Binding HypA with a 66-residue minibinder

Target, hydrogenase maturation factor HypA from an unclassified Nitrospinota bacterium: MHELSIVQNILEIAESEARKNNAAKIIKVWLKIGEMSGVVADSITFCFEALKSNTIARDAELLIDHVPLTGRCKNCGNNFQISNYIFKCNTCNNTDIEIISGRELFVDELEVE

Starting binder: QRIRIRISKRIRQRLIEASRDDKRTLRRIRRKLRRARAEARASGDDDELLAKIEFLLYLAERYLSQ

A model of the two together, with the target as the first chain:
């Protein structure tokens, strides 16, 4: 299950960054998850709660910011939210769409002490 | 006391490019989950956490068996 491996990597990143800043404890982890990231946020939270034991994040709260799937039409320049994974411009019907958001999956910020 | 650390763009990219469920990584996770299980059993005060750990161990064992 790739959410399990992803959460392990989240914790490794968070611990490494906290330790670089001489922090002993992680209080909050902010995570951005895009609509087309390939992960289920509830699964990420589930894995985080289980894996954070025996880490300096053991008492940390995971905060998830969901990022919608949006695109830009390369034909007419229209920016729009992509609904139901239909990659077609809602203005000119062209299908040459650049994805501008929705694939995010990253640790954004930590609060530590 | 408390500080906020903004994660750099380079480090953010590391998670996007994170390895898939390879067996070495899953064996490491299994060891951590077994340790967490032992601690949860010893404390005895969070049955929901224990249930989550047991489920994740089941999944990890399944992937590791093939």
């Amino acid at each position: 299950m790739h959410e399990l491996s992803i959460v392990q990597n989240i914790l490794e990143i968070a611990e490494s960054e906290a330790r670089k800043n001489n922090a002993a404890k992680i209080i909050k982890v902010w995570l951005k998850i895009g609509e087309m990231s390939g992960v289920v946020a509830d699964s990420i939270t589930f894995c985080f709660e289980a894996l954070k034991s025996n880490t300096i994040a053991r008492d940390a709260e995971l905060l998830i910011d969901h990022v919608p799937l949006t695109g830009r039409c390369k034909n007419c320049g229209n920016n729009f939210q992509i609904s139901n994974y239909i990659f077609k411009c809602n203005t000119c019907n062209n299908t040459d769409i650049e994805i501008i958001s929705g694939r995010e999956l990253f640790v954004d910020e930590l609060e530590v002490e | 006391q408390r500080i906020r650390i903004r994660i750099s763009k380079r480090i953010r990219q590391r998670l996007i490019e994170a390895s898939r469920d390879d067996k070495r990584t899953l064996r490491r996770i299994r060891r951590k989950l077994r340790r967490a299980r032992a601690e949860a059993r010893a404390s005895g005060d969070d049955d929901e956490l224990l249930a989550k750990i047991e489920f994740l161990l089941y999944l990890a064992e399944r992937y590791l068996s093939q």

The site has two parts. The binder's strand pairs with the target's C-terminal strand, around Asp108 to Val112, while its three helices meet the target's N-terminal helix and the helix carrying Phe46, Ala50 and Leu51. Every structure and binding outcome here comes from computation rather than experiment. Each mutant is compared with the working design, the best so far, which is initially the starting binder.

The Q1K mutant's engagement with the target likely remains steady. Glutamine and lysine at the binder's tip both only graze target Val112 and Glu113, so the added charge finds no firm partner. The edit is not kept.

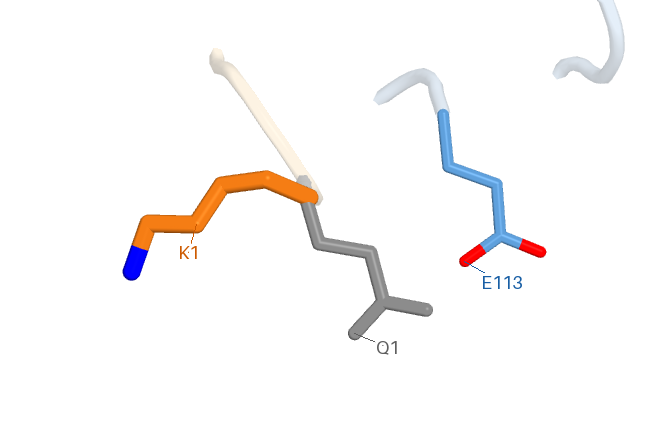
Q1K beside target Glu113, with the old side chain in gray, the new one in orange and target residues in blue, as in all the close-ups. These views use one predicted model apiece and draw its polar contacts as dashes; only those that persist from model to model count as bonds in the text.

R6K seems to leave predicted affinity intact. On the binder's strand, Arg6 only brushes target Asp108 and Glu109, whereas lysine forms a salt bridge with the first and rests against the second. Binder Arg4 meanwhile loses its bridge to target Glu111, which may offset the gain. Arg6 stays.

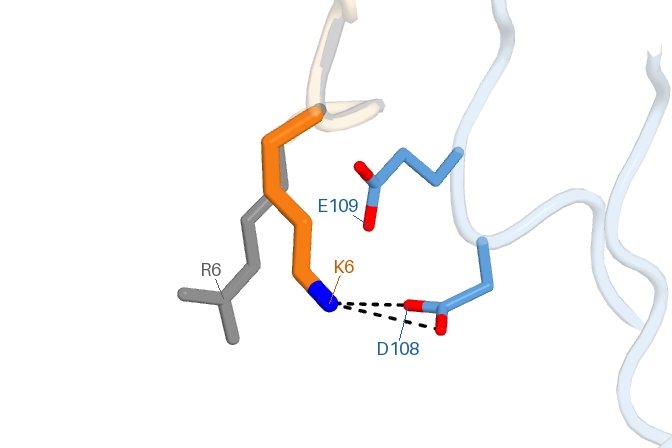
R6K with target Asp108 and Glu109.

After S19L and L56V, the binder is predicted to hold the target about as tightly as the working design does. In a binder loop, Leu19 reaches target His2, Ile6 and Leu105, where serine made little contact. In the third helix, the shorter Val56 keeps target Leu4 and Phe46 but trades Cys47 for Ala50. The edits may cancel or may each matter little, and neither is kept.

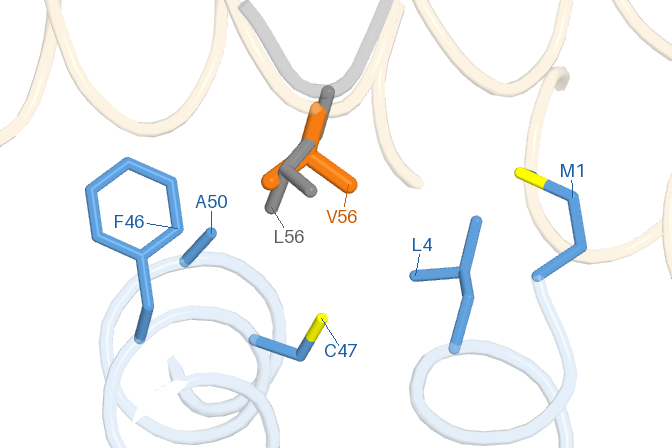
L56V among target Met1, Leu4, Phe46, Cys47 and Ala50.

With L59Y applied, predicted binding is greatly enhanced. Leu59, in the binder's third helix, lies against target Met1. Tyrosine keeps that contact, extends to Leu4 and hydrogen-bonds to the Met1 backbone. The target's N-terminus offers both nonpolar side chains and an available backbone, which plausibly suits a ring tipped with a hydroxyl. This mutant becomes the working design.

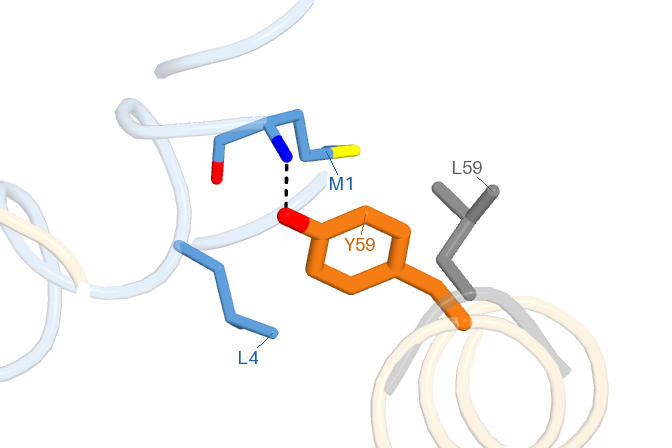
L59Y with target Met1 and Leu4.

The modelled grip of the mutant carrying I3E and E39Q neither tightens nor loosens. Glu3 gives up isoleucine's packing against target Val112 but retains the backbone hydrogen bond, suggesting that strand pairing matters more here than the side chain. In the binder's second helix, Gln39 loses glutamate's hydrogen bond to target Asn54. The pair is set aside.

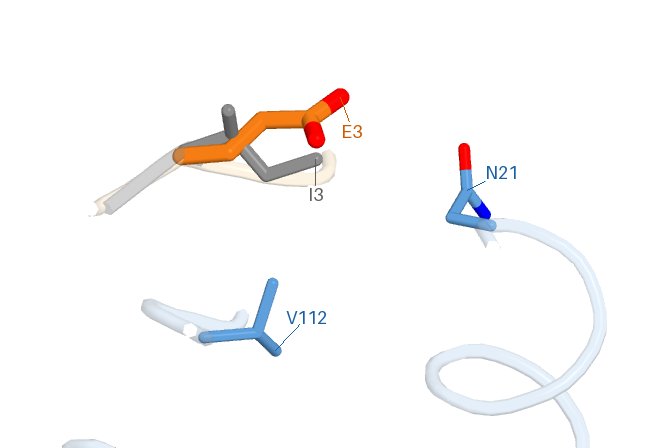
I3E with target Asn21 and Val112.

With I3V and D21G together, engagement with the target likely fades sharply. Val3, like Glu3, keeps only the backbone bond to target Val112. Gly21, in the loop between the binder's first two helices, loses aspartate's hydrogen bond to target Ser5, and some helix contacts disappear elsewhere. The earlier tolerance at position 3 makes the more flexible glycine the likelier cause, though it is not tested alone. Both edits are dropped.

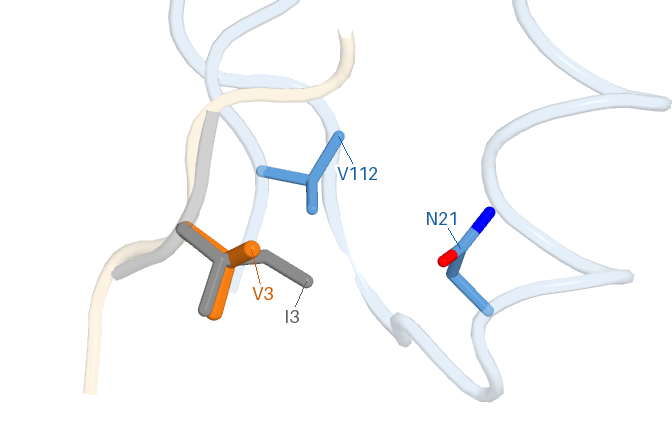
I3V with target Asn21 and Val112.

Combining R6Y and D21Y seems to diminish predicted affinity greatly. Tyr6 lies against target Glu109 but cannot make the salt bridge that Arg6 has in the working design. Tyr21 exchanges the bond to target Ser5 for packing on Met1 and His2, and binder Tyr59 loses touch with target Leu4. Either edit could be responsible, and neither is kept.

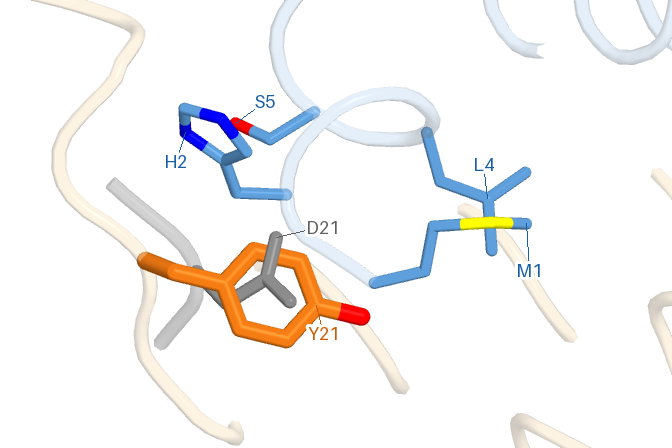
D21Y near target Met1, His2, Leu4 and Ser5.

After D21W alone, the binder is expected to hold on far more loosely than the working design does. Tryptophan leans on target Ser5 without the hydrogen bond, while binder Leu56 loses target Met1 and Tyr59 again loses Leu4. Taken with the glycine and tyrosine mutants, this suggests that the loop needs a compact polar side chain to sit well at the start of the target helix. Asp21 stays.

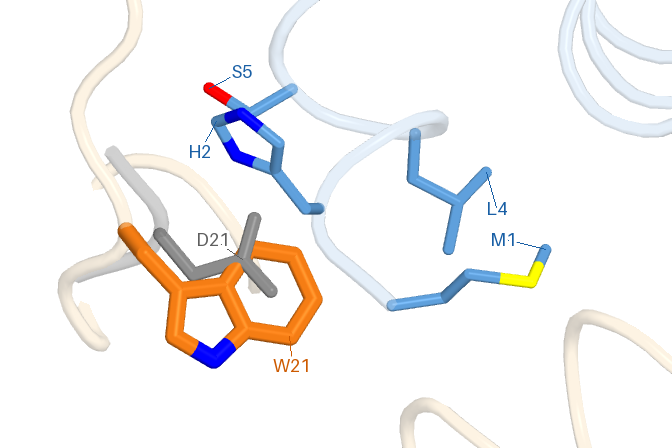
D21W near target Met1, His2, Leu4 and Ser5.

With L49A applied, predicted binding is greatly reduced. Leu49, in the binder's third helix, only skims target Glu49, Ala50 and Ser53, and alanine makes no lasting contact. Such light contacts do not explain so large a loss; the leucine may help support the binder's own helices. It is retained.

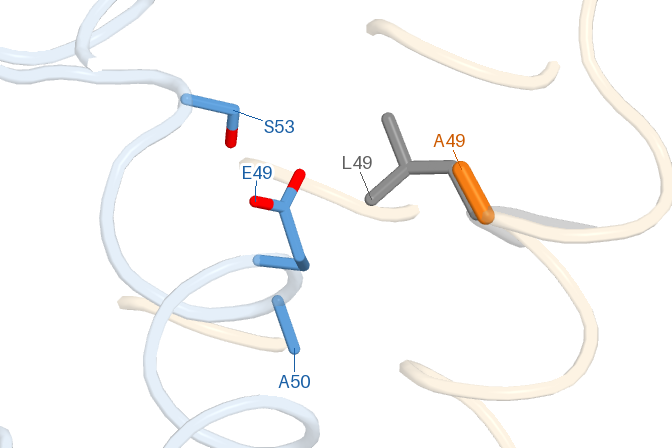
L49A with target Glu49, Ala50 and Ser53.

The R2K mutant's computed grip is essentially unchanged. Just ahead of the binder's strand, Arg2 forms salt bridges with target Glu111 and Glu113 and touches Ile27. Lysine keeps only Glu111, so the other contacts appear dispensable while a positive charge remains. The working design keeps arginine.

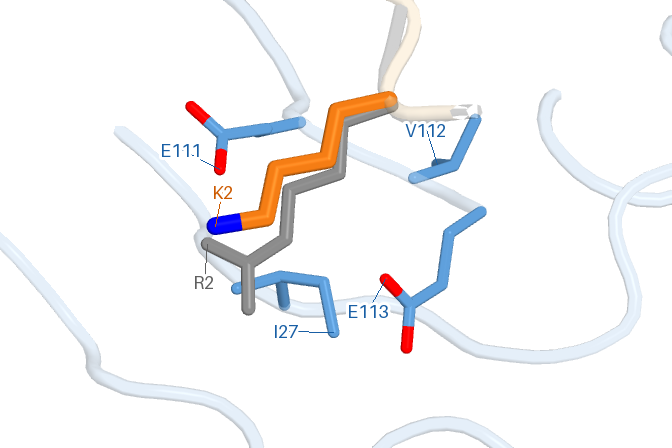
R2K with target Ile27, Glu111, Val112 and Glu113.

The K52N mutant's engagement with the target likely fades. Both residues meet target Phe46 from the binder's third helix, so the contacts do not account for the difference. Lysine's long hydrocarbon stem may cover the ring better, and asparagine is generally less comfortable in a helix. The edit is discarded.

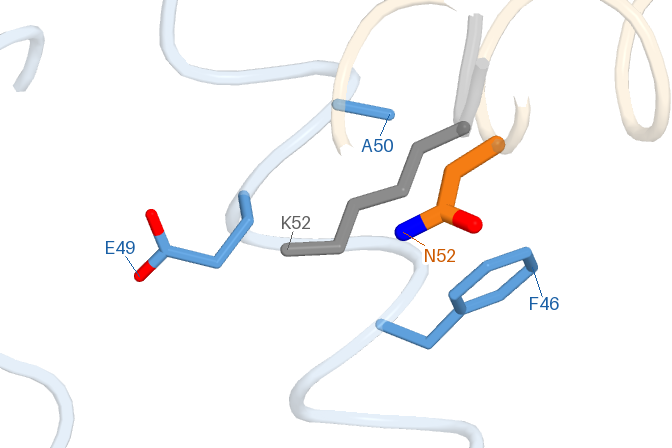
K52N with target Phe46, Glu49 and Ala50.

I29A seems to enhance predicted affinity. In the binder's second helix, alanine touches the same target residues as isoleucine, Leu4 and Gln8. Around it, binder Thr25 gains target Gln8, Leu26 gains Leu4 and Lys32 gains Leu51, suggesting that the smaller side chain lets the helices settle closer. Some contacts lapse, including binder Asp21's bond to target Ser5, so that bond alone is unlikely to explain the aspartate's value. Ala29 joins Tyr59 in the working design.

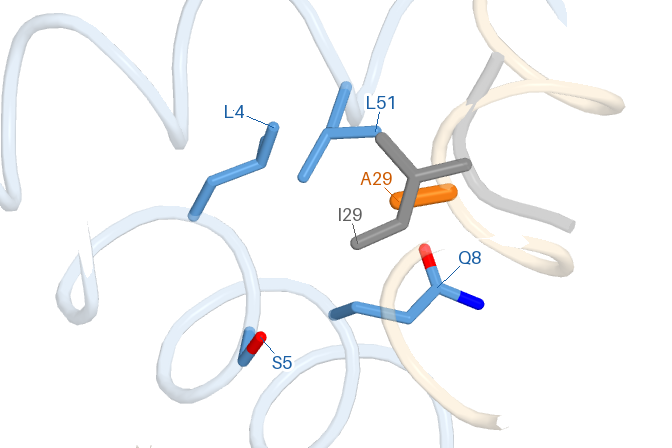
I29A among target Leu4, Ser5, Gln8 and Leu51.

After K32R, the binder is predicted to hold on about as tightly as the working design does. Further along the second helix, arginine replaces lysine's hydrogen bond to target Gln8 with a salt bridge to Glu15, and both residues lie along Leu51 and Thr55. This looks like an even exchange between long, positive side chains. Lys32 stays.

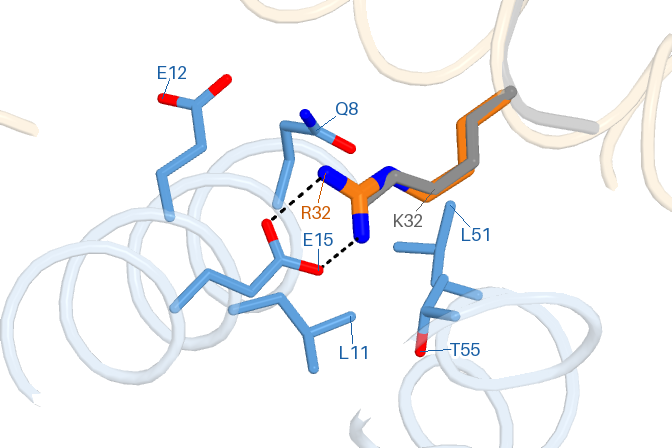
K32R with target Gln8, Leu11, Glu12, Glu15, Leu51 and Thr55.

With I3P and R28F applied, binding is presumably reduced in the model. Pro3 still shares a backbone hydrogen bond with target Val112 and also packs against it. Phe28, in the binder's second helix, gives up arginine's salt bridge to target Glu12 and rests on Gln8 instead. The lost charge pair could be the cost, but so could a proline constraining the strand. Neither edit is kept.

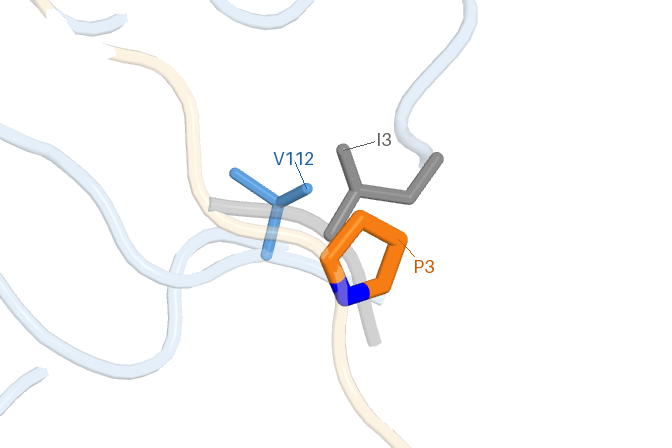
I3P beside target Val112.

The R14A mutant's predicted grip loosens. Arg14, in the binder's first helix, only grazes target Ile13, and alanine has no stable contact. Binder Leu15 also loses target Leu105, and Tyr59 loses Leu4, so the effect may come indirectly from a shift in how the binder sits. Arg14 is retained.

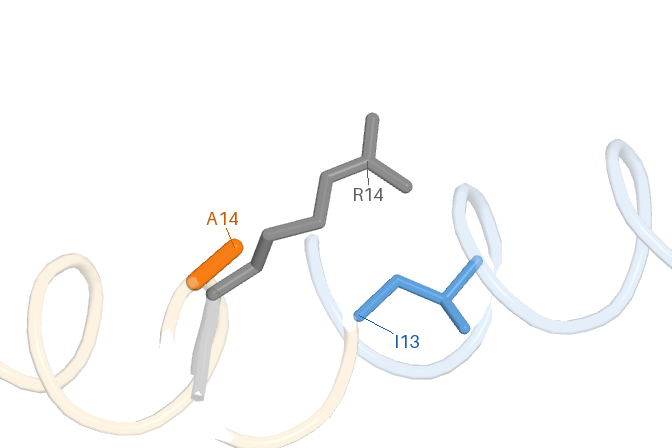
R14A near target Ile13.

The I5R mutant's engagement with the target likely fades sharply. Ile5, in the middle of the binder's strand, packs against target Asn21 and Val112 and shares a backbone hydrogen bond with Leu110. With arginine the pairing slips by two residues: position 5 now bonds to Val112, and binder Ile7 takes over Leu110. Binder Ile3 loses its backbone bond and Arg2 loses its bridge to target Glu111. A long, charged side chain probably cannot occupy isoleucine's place, and the edit is dropped.

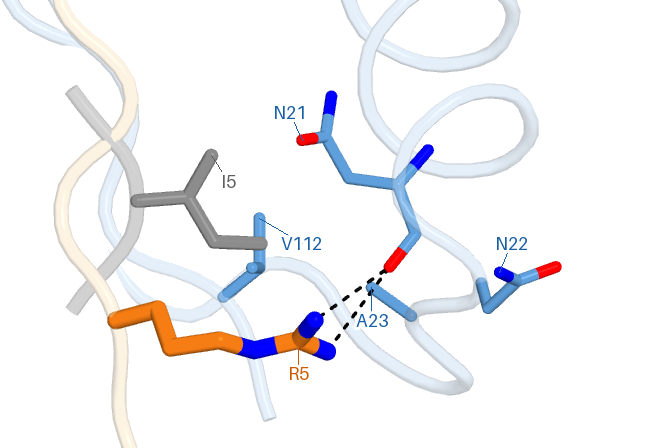
I5R with target Asn21, Asn22, Ala23 and Val112, the old binder overlaid on the new pose.

L33A seems to diminish predicted affinity greatly. From the binder's second helix, Leu33 spans target Leu4, Ala50 and Leu51, a nonpolar patch where two target helices meet. Alanine scarcely reaches Leu51 and probably leaves a cavity that new contacts elsewhere do not make up for. Leu33 stays.

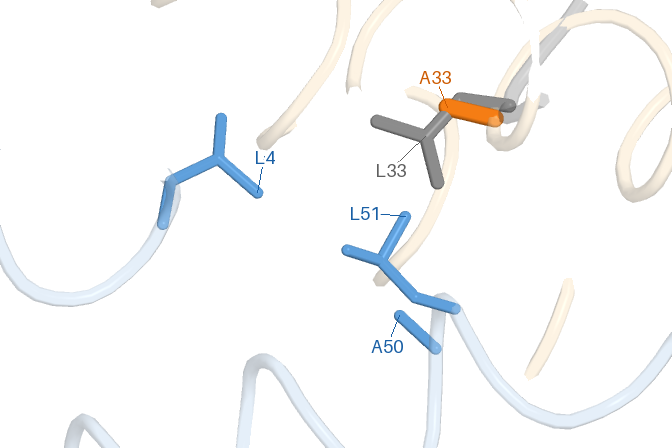
L33A with target Leu4, Ala50 and Leu51.

After I16L and E39Q, the binder is predicted to hold the target more tightly than the working design does. Leu16, in the first helix, brushes target Arg103 as well as the Leu105 that isoleucine skimmed. Gln39 only grazes target Ser53 and Asn54, where glutamate rested on Asn54. These faint contacts do not explain the gain. E39Q made no evident difference alongside I3E, but neither edit is tested alone, so the credit belongs to the pair. Both enter the working design.

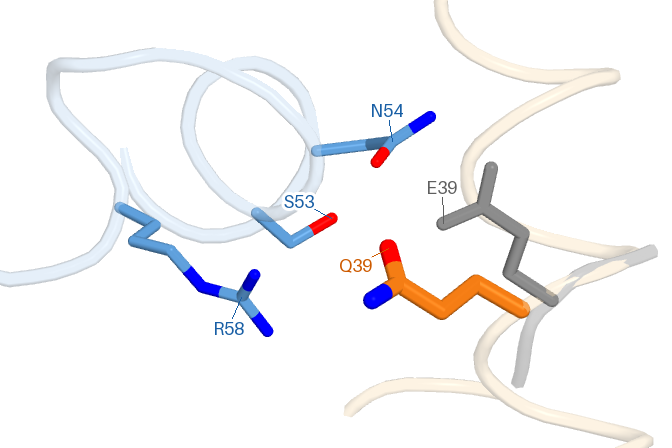
E39Q with target Ser53, Asn54 and Arg58.

With I5R and E17S applied, predicted binding is greatly reduced. Position 17, in the binder's first helix, has no lasting target contact as either glutamate or serine. Arg5 loses all of isoleucine's contacts, and the neighbors suffer too: binder Arg2 loses its bridge to target Glu111, Ile3 its bond to Val112 and Arg4 its packing on Trp30. Since I5R was similarly damaging alone, disrupted strand pairing is the probable cause. Both edits are discarded.

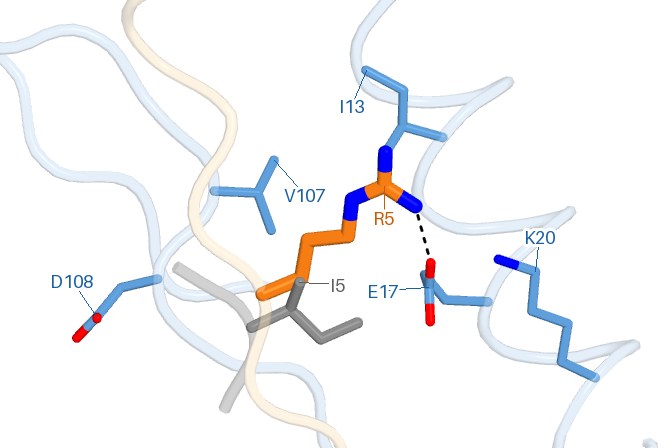
I5R with target Ile13, Glu17, Lys20, Val107 and Asp108, the old binder overlaid on the new pose.

The best design overall carries I16L, I29A, E39Q and L59Y. It is predicted to bind far better than the starting binder, with a confidently modelled interface.

Final binder: QRIRIRISKRIRQRLLEASRDDKRTLRRARRKLRRARAQARASGDDDELLAKIEFLLYYAERYLSQ

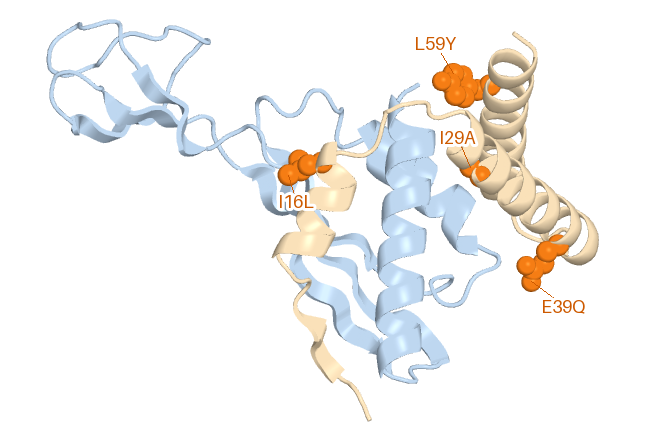
The final complex, with the target in pale blue, the binder in pale orange and the side chains that differ from the start as orange spheres.

Along the target's C-terminal strand, the predictions favor backbone pairing through binder positions 3, 5 and 7, with nonpolar isoleucine at 5 and some freedom at 3. Binder Arg2, Arg4, Arg6 and Arg12 meet the acidic run of target Asp108, Glu109, Glu111 and Glu113, and lysine appears to serve equally at 2 or 6.

On the helical face, they favor matching size to the space available: tyrosine at binder position 59 for target Met1 and Leu4, alanine at 29 against Leu4 and Gln8, and a full leucine at 33 over Leu4, Ala50 and Leu51. They also favor compact, polar Asp21 by target His2 and Ser5, a long positive residue at 32, Lys52 against target Phe46, and Leu16 and Gln39 as a pair. Arg28 opposite target Glu12 is worth keeping, on weaker evidence.

The changes they weigh against are arginine at binder position 5, a bulky ring or probably glycine at 21, asparagine at 52, and alanine at 14, 33 or 49. Arg14 and Leu49 hardly touch the target when those edits are made, yet trimming either weakens predicted binding, so light contact does not make a residue expendable.